# Fitting a helical minibinder to a nitroreductase

This site on a nitroreductase from Rhodobacterales poses a problem of mixed chemistry. Helices bearing methionines and alanines lie beside a proline-rich loop with a tryptophan, among positively charged arginines and a lysine. A binder has to cover nonpolar surface while leaving those charges near water or a polar partner.

The target sequence: MSAIETLVEIMSDRYSCRAFLPDPVPDTDLVRIVETARHVPSWCNAQPWQVEITRGAATDRLRDSLQKTVLAGTPPAPDLDWPAKYTGDYAERRRTCGFQLYDAVGIEKSDRAGRAAQMMRNYAFFDAPHVAIIHSPSELGPYGAMDTGGFVAAFTLAATALGVATIPQAAIAAYAPQLKAHLGIGDDRLILCAISLGYADKDAPANSFRTERAEAADILRWHDT

The starting binder, two helices joined by a loop: MDIEELEEELEELEEEFDKAFDDYFDDLYSEDGDVYDTQEKFAELMRTMNEVMKVIEELEERR

Here is the predicted structure of the unmutated complex.
């Protein structure tokens, strides 16, 4: 298999996992994911990414703390502003993705309690044994965050290559003050996302769908005149 | 609070939850949605869900 064919396979196999087995990922594989992802480029080679990874009882403590925070009705306070609104194709894609999940898990649109319980799965890390909290320095602003987004993508691809499933979650980053207090992360950092990770429960209905991708022709515009 | 009082409270809390749920999802998928309104509605949805869960747990303990 060629290098490009191998890369395409890993890129296409990666998906957002919403049900995990409880088995821990070996420390050597967790380190290998970071050792691989560190190779992504950054502006001026600033390498703005930092990662906090939980394991064992630390994952359980963070899960419990976060669920209590959310259920208390604590207002979200993300470091990186959410989009003000979604319009056009972006709004349609967001809606489609949300309803694919409900269809997959057999939750009817009228089932309010079922839909709310599914939302709470985010804050349980989908039962993942590990969570990676990804942050960048506030002084590097949007470019630091953009570079760290490249690190997140590489992290998920390296995990996929090792048979480790992932889901990047902005929902968890919305509780940035609580995450910083829990993990000892300074106010000079922006919490950008979390990545829940572990081994996929491949038979779970929540893992049975894949999102669509726009065609290359819809992304690429040539300039030859 | 006795069982009858808890059952009345549960009915009221379930109405609040249903309203908070509809407010959140109506705003989330609205063409005119405002993300800060969505964040506040999410917080209220979670609070009302928690209050419902607390009363259900108390009722189950008394059975």
């Amino acid at each position: 298999m060629s290098a490009i064919e191998t890369l395409v396979e890993i890129m296409s196999d990666r998906y957002s996992c919403r049900a995990f087995l409880p088995d821990p990922v070996p420390d050597t594989d967790l380190v290998r994911i970071v050792e691989t992802a560190r190779h992504v480029p950054s502006w001026c080679n600033a390498q703005p990414w930092q990662v906090e990874i939980t394991r064992g009882a630390a994952t359980d403590r963070l899960r419990d703390s976060l669920q209590k925070t959310v259920l208390a009705g604590t207002p979200p306070a993300p470091d990186l502003d959410w989009p003000a609104k979604y319009t056009g194709d972006y709004a349609e894609r967001r809606r489609t993705c949300g309803f694919q999940l409900y269809d997959a898990v057999g939750i009817e649109k009228s089932d309010r309690a079922g839909r709310a319980a599914q939302m709470m799965r985010n804050y349980a890390f989908f039962d993942a044994p590990h969570v990676a909290i990804i942050h960048s320095p506030s002084e590097l602003g949007p470019y630091g965050a953009m570079d760290t987004g490249g690190f997140v993508a590489a992290f998920t691809l390296a995990a996929t290559a090792l048979g480790v499933a992932t889901i990047p979650q902005a929902a968890i980053a919305a509780y940035a003050p609580q995450l910083k207090a829990h993990l000892g992360i300074g106010d000079d950092r922006l919490i950008l996302c979390a990545i829940s990770l572990g081994y996929a429960d491949k038979d779970a209905p929540a893992n049975s769908f894949r999102t669509e991708r726009a065609e290359a022709a819809d992304i690429l515009r040539w300039h030859d005149t | 609070m006795d069982i009858e009082e808890l059952e009345e409270e549960l009915e009221e809390l379930e109405e609040e939850f249903d309203k908070a749920f509809d407010d959140y999802f109506d705003d989330l998928y609205s063409e005119d949605g405002d993300v800060y309104d969505t964040q506040e509605k999410f917080a209220e949805l979670m609070r009302t869900m928690n209050e419902v869960m607390k009363v259900i747990e108390e009722l189950e303990e008394r059975r």

All structures and binding effects here come from computer models, and none is an experimental result. Each design is compared with its parent, the best design up to that point. Mutations are always in the 63-residue binder, so any residue numbered above 63 belongs to the target.

## The connecting loop and the helical face

What does D34Y, in the binder's loop, do to the complex?

It is predicted to destabilize it severely. Asp34 only grazes the target's Ala84, whereas Tyr34 rests against Thr87, and the whole binder shifts. New contacts form with the target's loop, but the binder's Leu28 loses its packing and backbone hydrogen bond with Arg94, and Val35 leaves Trp82. Accommodating the ring seems to cost more than it returns, and the starting design remains the parent.

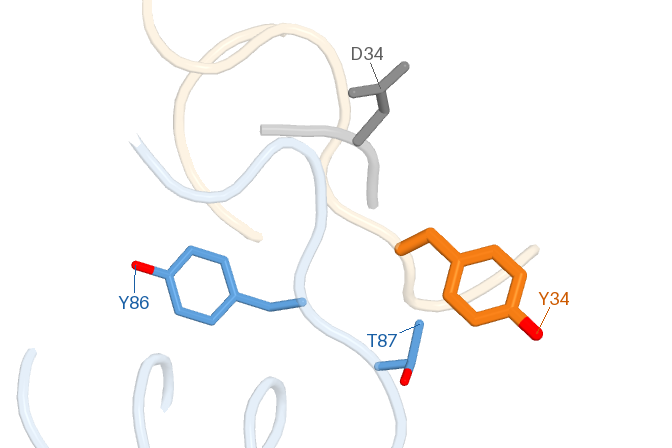
D34Y near the target's Tyr86 and Thr87, with the old binder laid onto the new pose, the old side chain in gray, the new one in orange and target residues in blue. Each close-up shows one of several predicted models, with close polar atoms joined by dashes; only those that persist from model to model count as bonds in the text.

How does D32G+M49F, in the loop and second helix, compare?

It ranks higher and becomes the parent. Met49 lies against the target's Ala116 and Met120, and Phe49 keeps both while reaching Ala113 and Ala117. Alanines leave room on a helix surface, which a broad, flat ring can cover. Gly32 merely brushes Lys85, where Asp32 had no lasting contact. The ring is the likelier source of the gain, but neither mutation is tested alone.

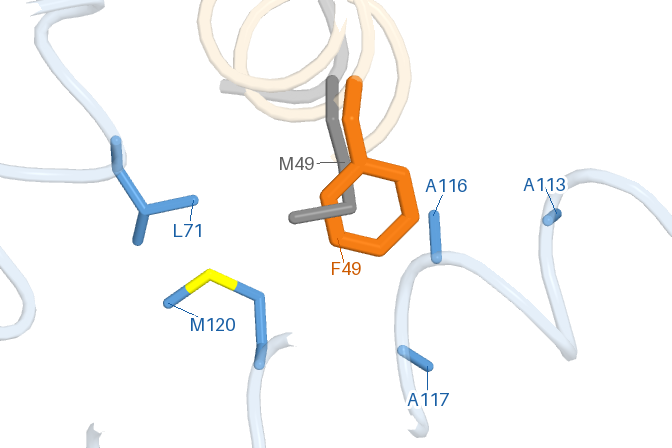
M49F among the target's Leu71, Ala113, Ala116, Ala117 and Met120.

What follows from F25L in the first helix?

Predicted affinity is lower, so Phe25 stays. Its ring packs against the target's Met119, while Leu25 only skims Arg112 and Arg115. The binder's Leu45 loses Met119 too. Leucine is also hydrophobic, but apparently lacks the reach or shape to hold this cluster together.

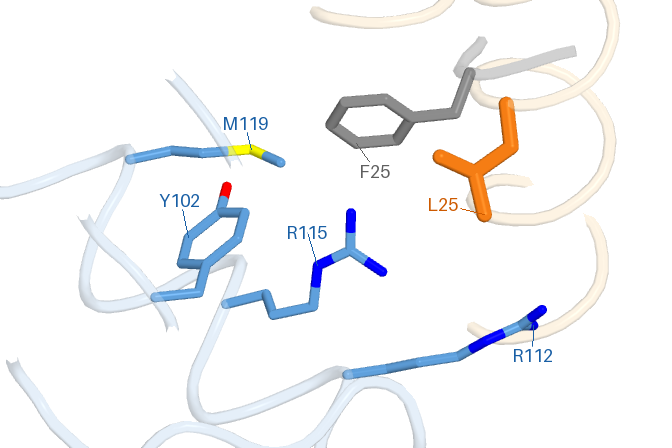
F25L with the target's Tyr102, Arg112, Arg115 and Met119.

Does N50G, in the second helix, help or hurt?

This mutation is predicted to strengthen binding and is carried forward. Asn50 packs against the target's Leu71 and hydrogen-bonds to its backbone, whereas Gly50 hardly meets it. The binder's Arg47 now settles against Ala72 and Gly73, although other contacts disappear, including a salt bridge from Asp18 to Arg112. Removing the side chain may let the helix sit more comfortably, enough to outweigh the lost hydrogen bond and glycine's usual cost in a helix.

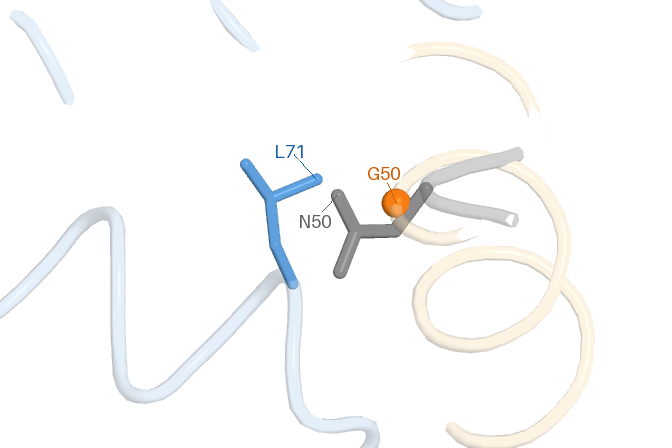
N50G beside the target's Leu71.

## Around the target's proline-rich loop

What comes of reversing a charge in the binder's loop with E31K?

The ranking is essentially unchanged, and the parent is kept. Both glutamate and lysine make only glancing contact with the target's Lys85. Such flexible side chains can probably turn toward water, which would soften any attraction or repulsion.

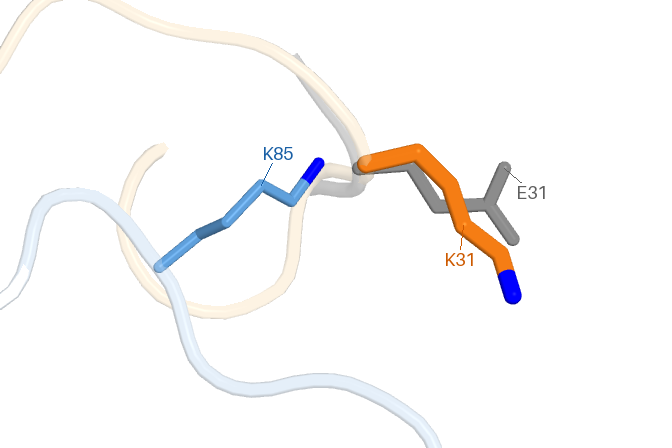
E31K near the target's Lys85.

How does S30E+V35P, in the loop and at the start of the second helix, fare?

It ranks below the parent. Val35 packs against the target's Trp82, but Pro35 meets Ala84 instead. Glu30 makes no lasting contact, where Ser30 just reached Lys85. Giving up nonpolar contact with the tryptophan is a plausible cause, though the effects of the two mutations cannot be separated.

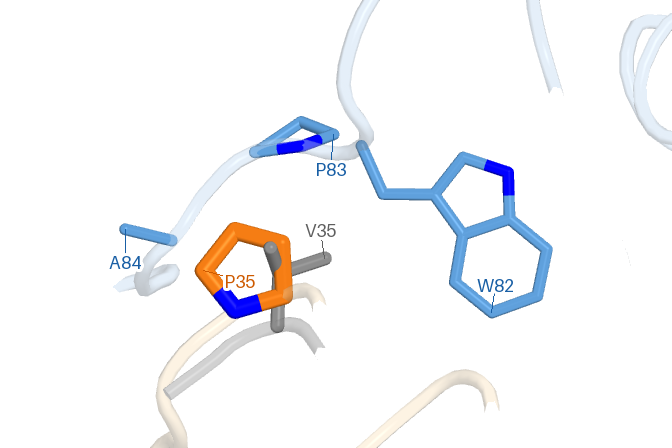
V35P with the target's Trp82, Pro83 and Ala84.

What about V35I+Q39D, both in the second helix?

The pair is predicted to weaken binding and is dropped. Ile35 still touches the target's Trp82, as valine does. Gln39 spans Pro76 and Trp82, but the shorter Asp39 reaches only Pro76, and the binder's Thr38 also loses the tryptophan. A short, charged side chain seems poorly suited to these nonpolar rings, although the added bulk of isoleucine may share the blame.

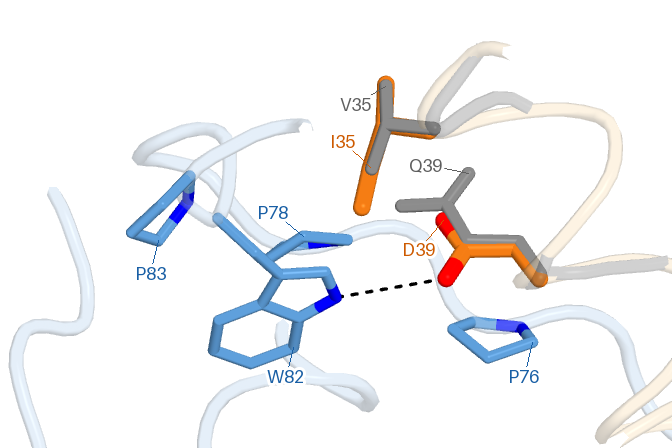
V35I+Q39D with the target's Pro76, Pro78, Trp82 and Pro83.

## The rim and the second helix

Does Y29H, at the end of the first helix, matter?

Predicted affinity is about the same, so the parent stands. Tyr29 lightly touches the target's Arg94 and Arg95, and His29 lightly touches only Arg94. With so little contact to begin with, a smaller ring probably has little to lose.

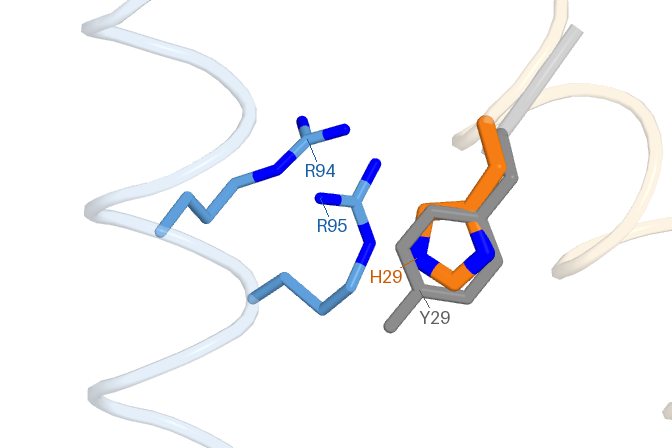
Y29H near the target's Arg94 and Arg95.

What is the effect of A43N, in the second helix?

The design ranks far lower and is discarded. Ala43 sits lightly against the target's loop from Gly73 to Pro76. Asn43 packs on Pro76, but the binder moves: Gln39 loses Pro76, Phe42 loses Met119, and Leu28 loses its hydrogen bond to Arg94. The likely reading is that alanine fits a tight space, and a larger polar group pushes the helix out of position.

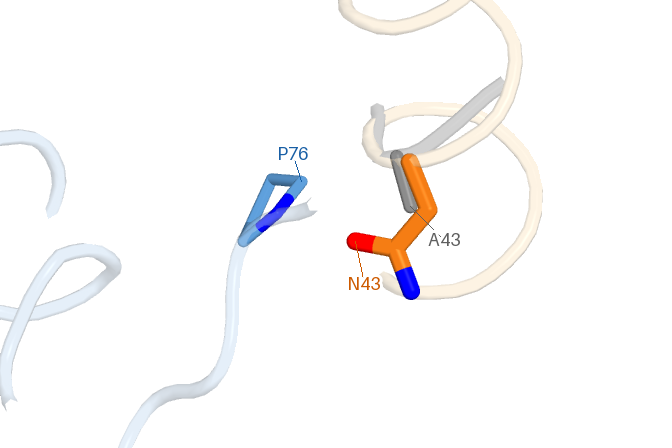
A43N beside the target's Pro76, with the old binder laid onto the new pose.

And D27Q, which removes a charge from the first helix?

It leaves predicted binding much as it was and is not adopted. Asp27 forms a salt bridge and a backbone hydrogen bond with the target's Lys85, while Gln27 has no lasting contact. The binder's Phe49 also slips off Ala113. The salt bridge may be worth little because water competes well for exposed charges.

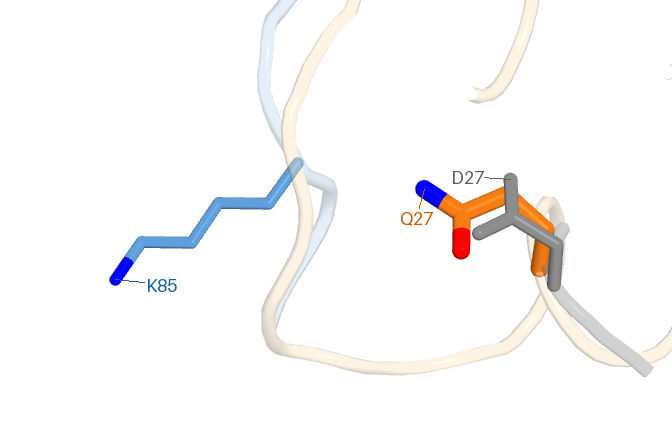
D27Q near the target's Lys85.

How does Y36K+M53L, at separate points along the second helix, turn out?

It is predicted to stabilize the complex and becomes the parent. Met53 has no persistent target contact, but Leu53 packs against the target's Leu71, a natural pairing of nonpolar side chains. Lys36 stays clear of the target, where Tyr36 only brushed Asp81. The leucine contact offers the simplest explanation, though a contribution from Lys36 cannot be excluded.

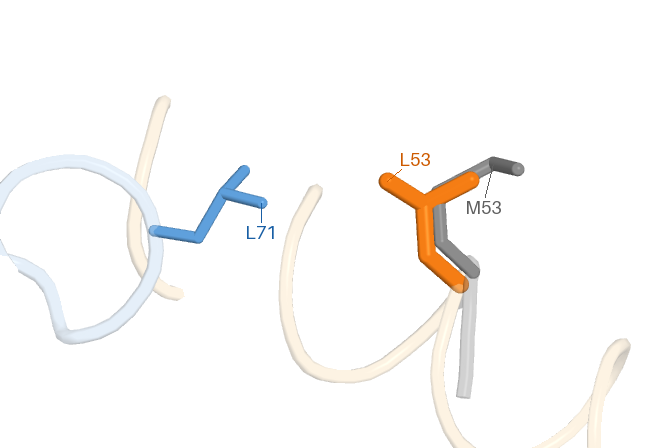
M53L beside the target's Leu71.

## The first helix and the loop that follows it

What happens with F17L+E40M, one mutation in each helix?

Predicted affinity is lower, and neither is retained. Phe17 covers the target's Arg112, Ala113 and Ala116, while Leu17 keeps only Ala113. Met40 gains a contact with Pro75 that Glu40 lacks. As at position 25, leucine seems a poor substitute for a ring, although here the second mutation clouds the inference.

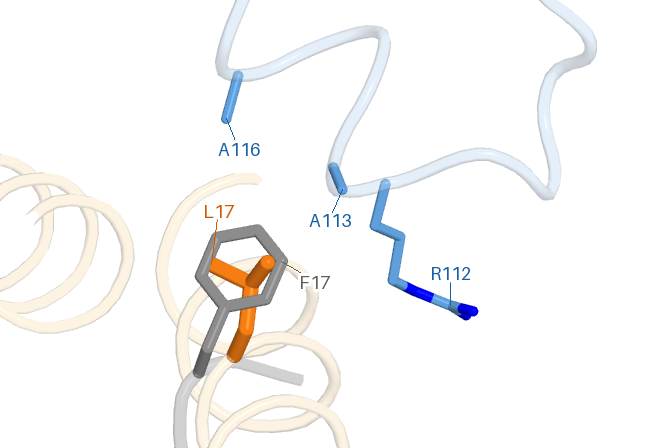
F17L with the target's Arg112, Ala113 and Ala116.

What if two earlier mutations are combined as D34Y+V35P?

The combination ranks lower, and the parent is unchanged. Unlike Asp34, which has no lasting contact in this parent, Tyr34 packs against the target's Trp82, Pro83 and Tyr86. It also hydrogen-bonds to Arg94 and, backbone to backbone, to Pro83 and Ala84. However, Pro35 and the binder's Phe42 both leave Trp82, and Leu28 lets go of Arg94. Both designs containing Tyr34 disturb Leu28 and the packing on Trp82, suggesting that its new contacts come at the expense of better ones.

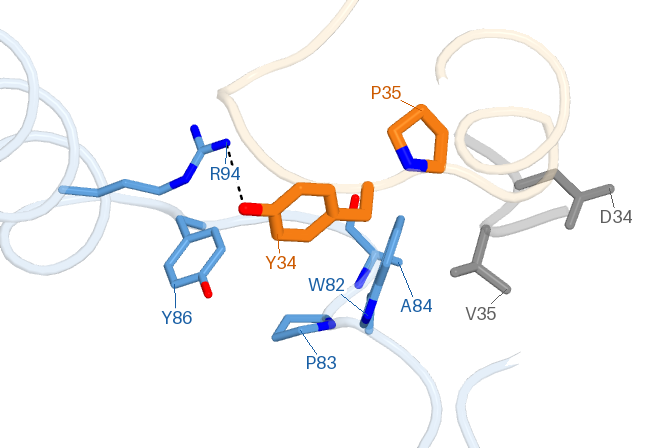
D34Y+V35P with the target's Trp82, Pro83, Ala84, Tyr86 and Arg94, with the old binder laid onto the new pose.

How does E31K behave in the present parent?

Again the ranking barely moves, and Glu31 stays. Either side chain only grazes the target's Lys85, supporting the view that charge matters little at this position.

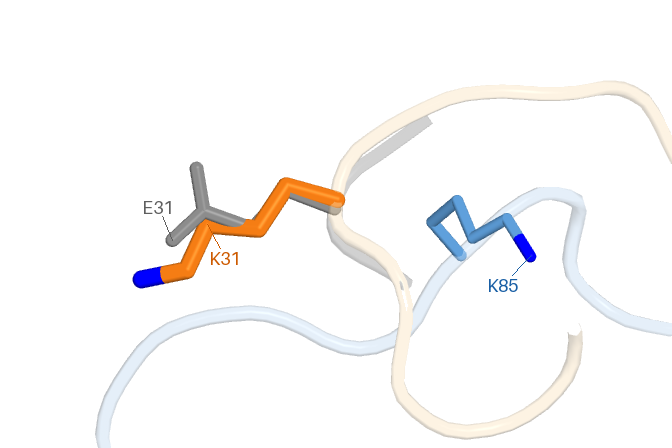
E31K beside the target's Lys85 in the later parent.

What does D18T+Y29E, both in the first helix, achieve?

Predicted affinity stays level, and the pair is not carried forward. Thr18 packs against the target's Arg112 just as Asp18 does. Glu29 trades the tyrosine's packing on Arg94 for a salt bridge with Arg95, while the binder's Leu28 loses its backbone hydrogen bond to Arg94. Gains and losses may cancel, or each may simply be small.

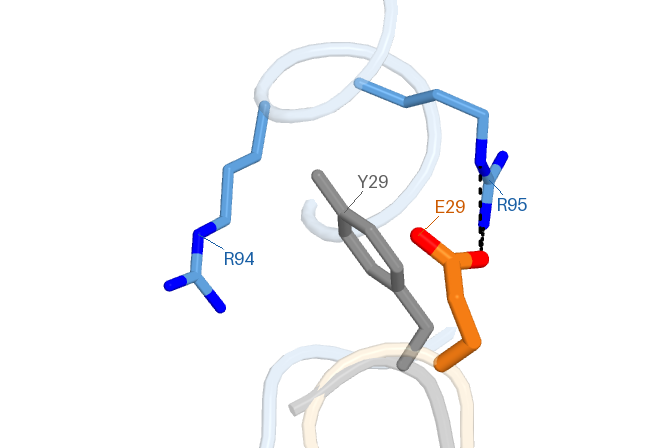
Y29E with the target's Arg94 and Arg95.

## The interface as a whole

The best design carries D32G+Y36K+M49F+N50G+M53L. It ranks far above the starting design, and its interface is predicted with confidence.

Its sequence: MDIEELEEELEELEEEFDKAFDDYFDDLYSEGGDVKDTQEKFAELMRTFGEVLKVIEELEERR

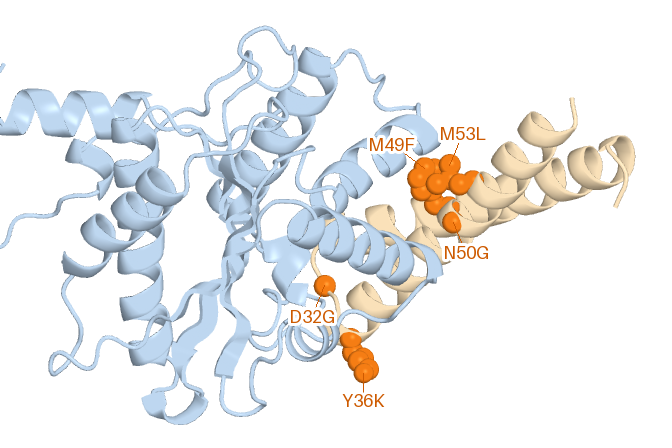
The final complex, with the target in pale blue, the binder in pale orange and side chains that differ from the start as orange spheres.

The predictions favor broad nonpolar coverage of the target's helix from Arg112 to Tyr123. That means aromatic rings at binder positions 17, 25 and 49, with the clearest evidence for Phe25 against Met119. The binder's Phe21, Phe42, Leu45 and Met46 complete this face, though none is varied. Leu53 extends the packing to the target's Leu71, while Val35 and the long, neutral Gln39 suit Trp82 and its neighboring loop.

Small residues are favored where the second helix passes the target, with alanine at 43 and glycine at 50. Charge changes at binder positions 18, 27, 29 and 31 make little predicted difference, and the salt bridge from Asp22 to Arg112 is untested. The models argue against tyrosine at 34, asparagine at 43, leucine in place of the rings at 17 and 25, and combinations that loosen the hold on Trp82. A new contact appears most useful when it leaves the existing nonpolar face in place.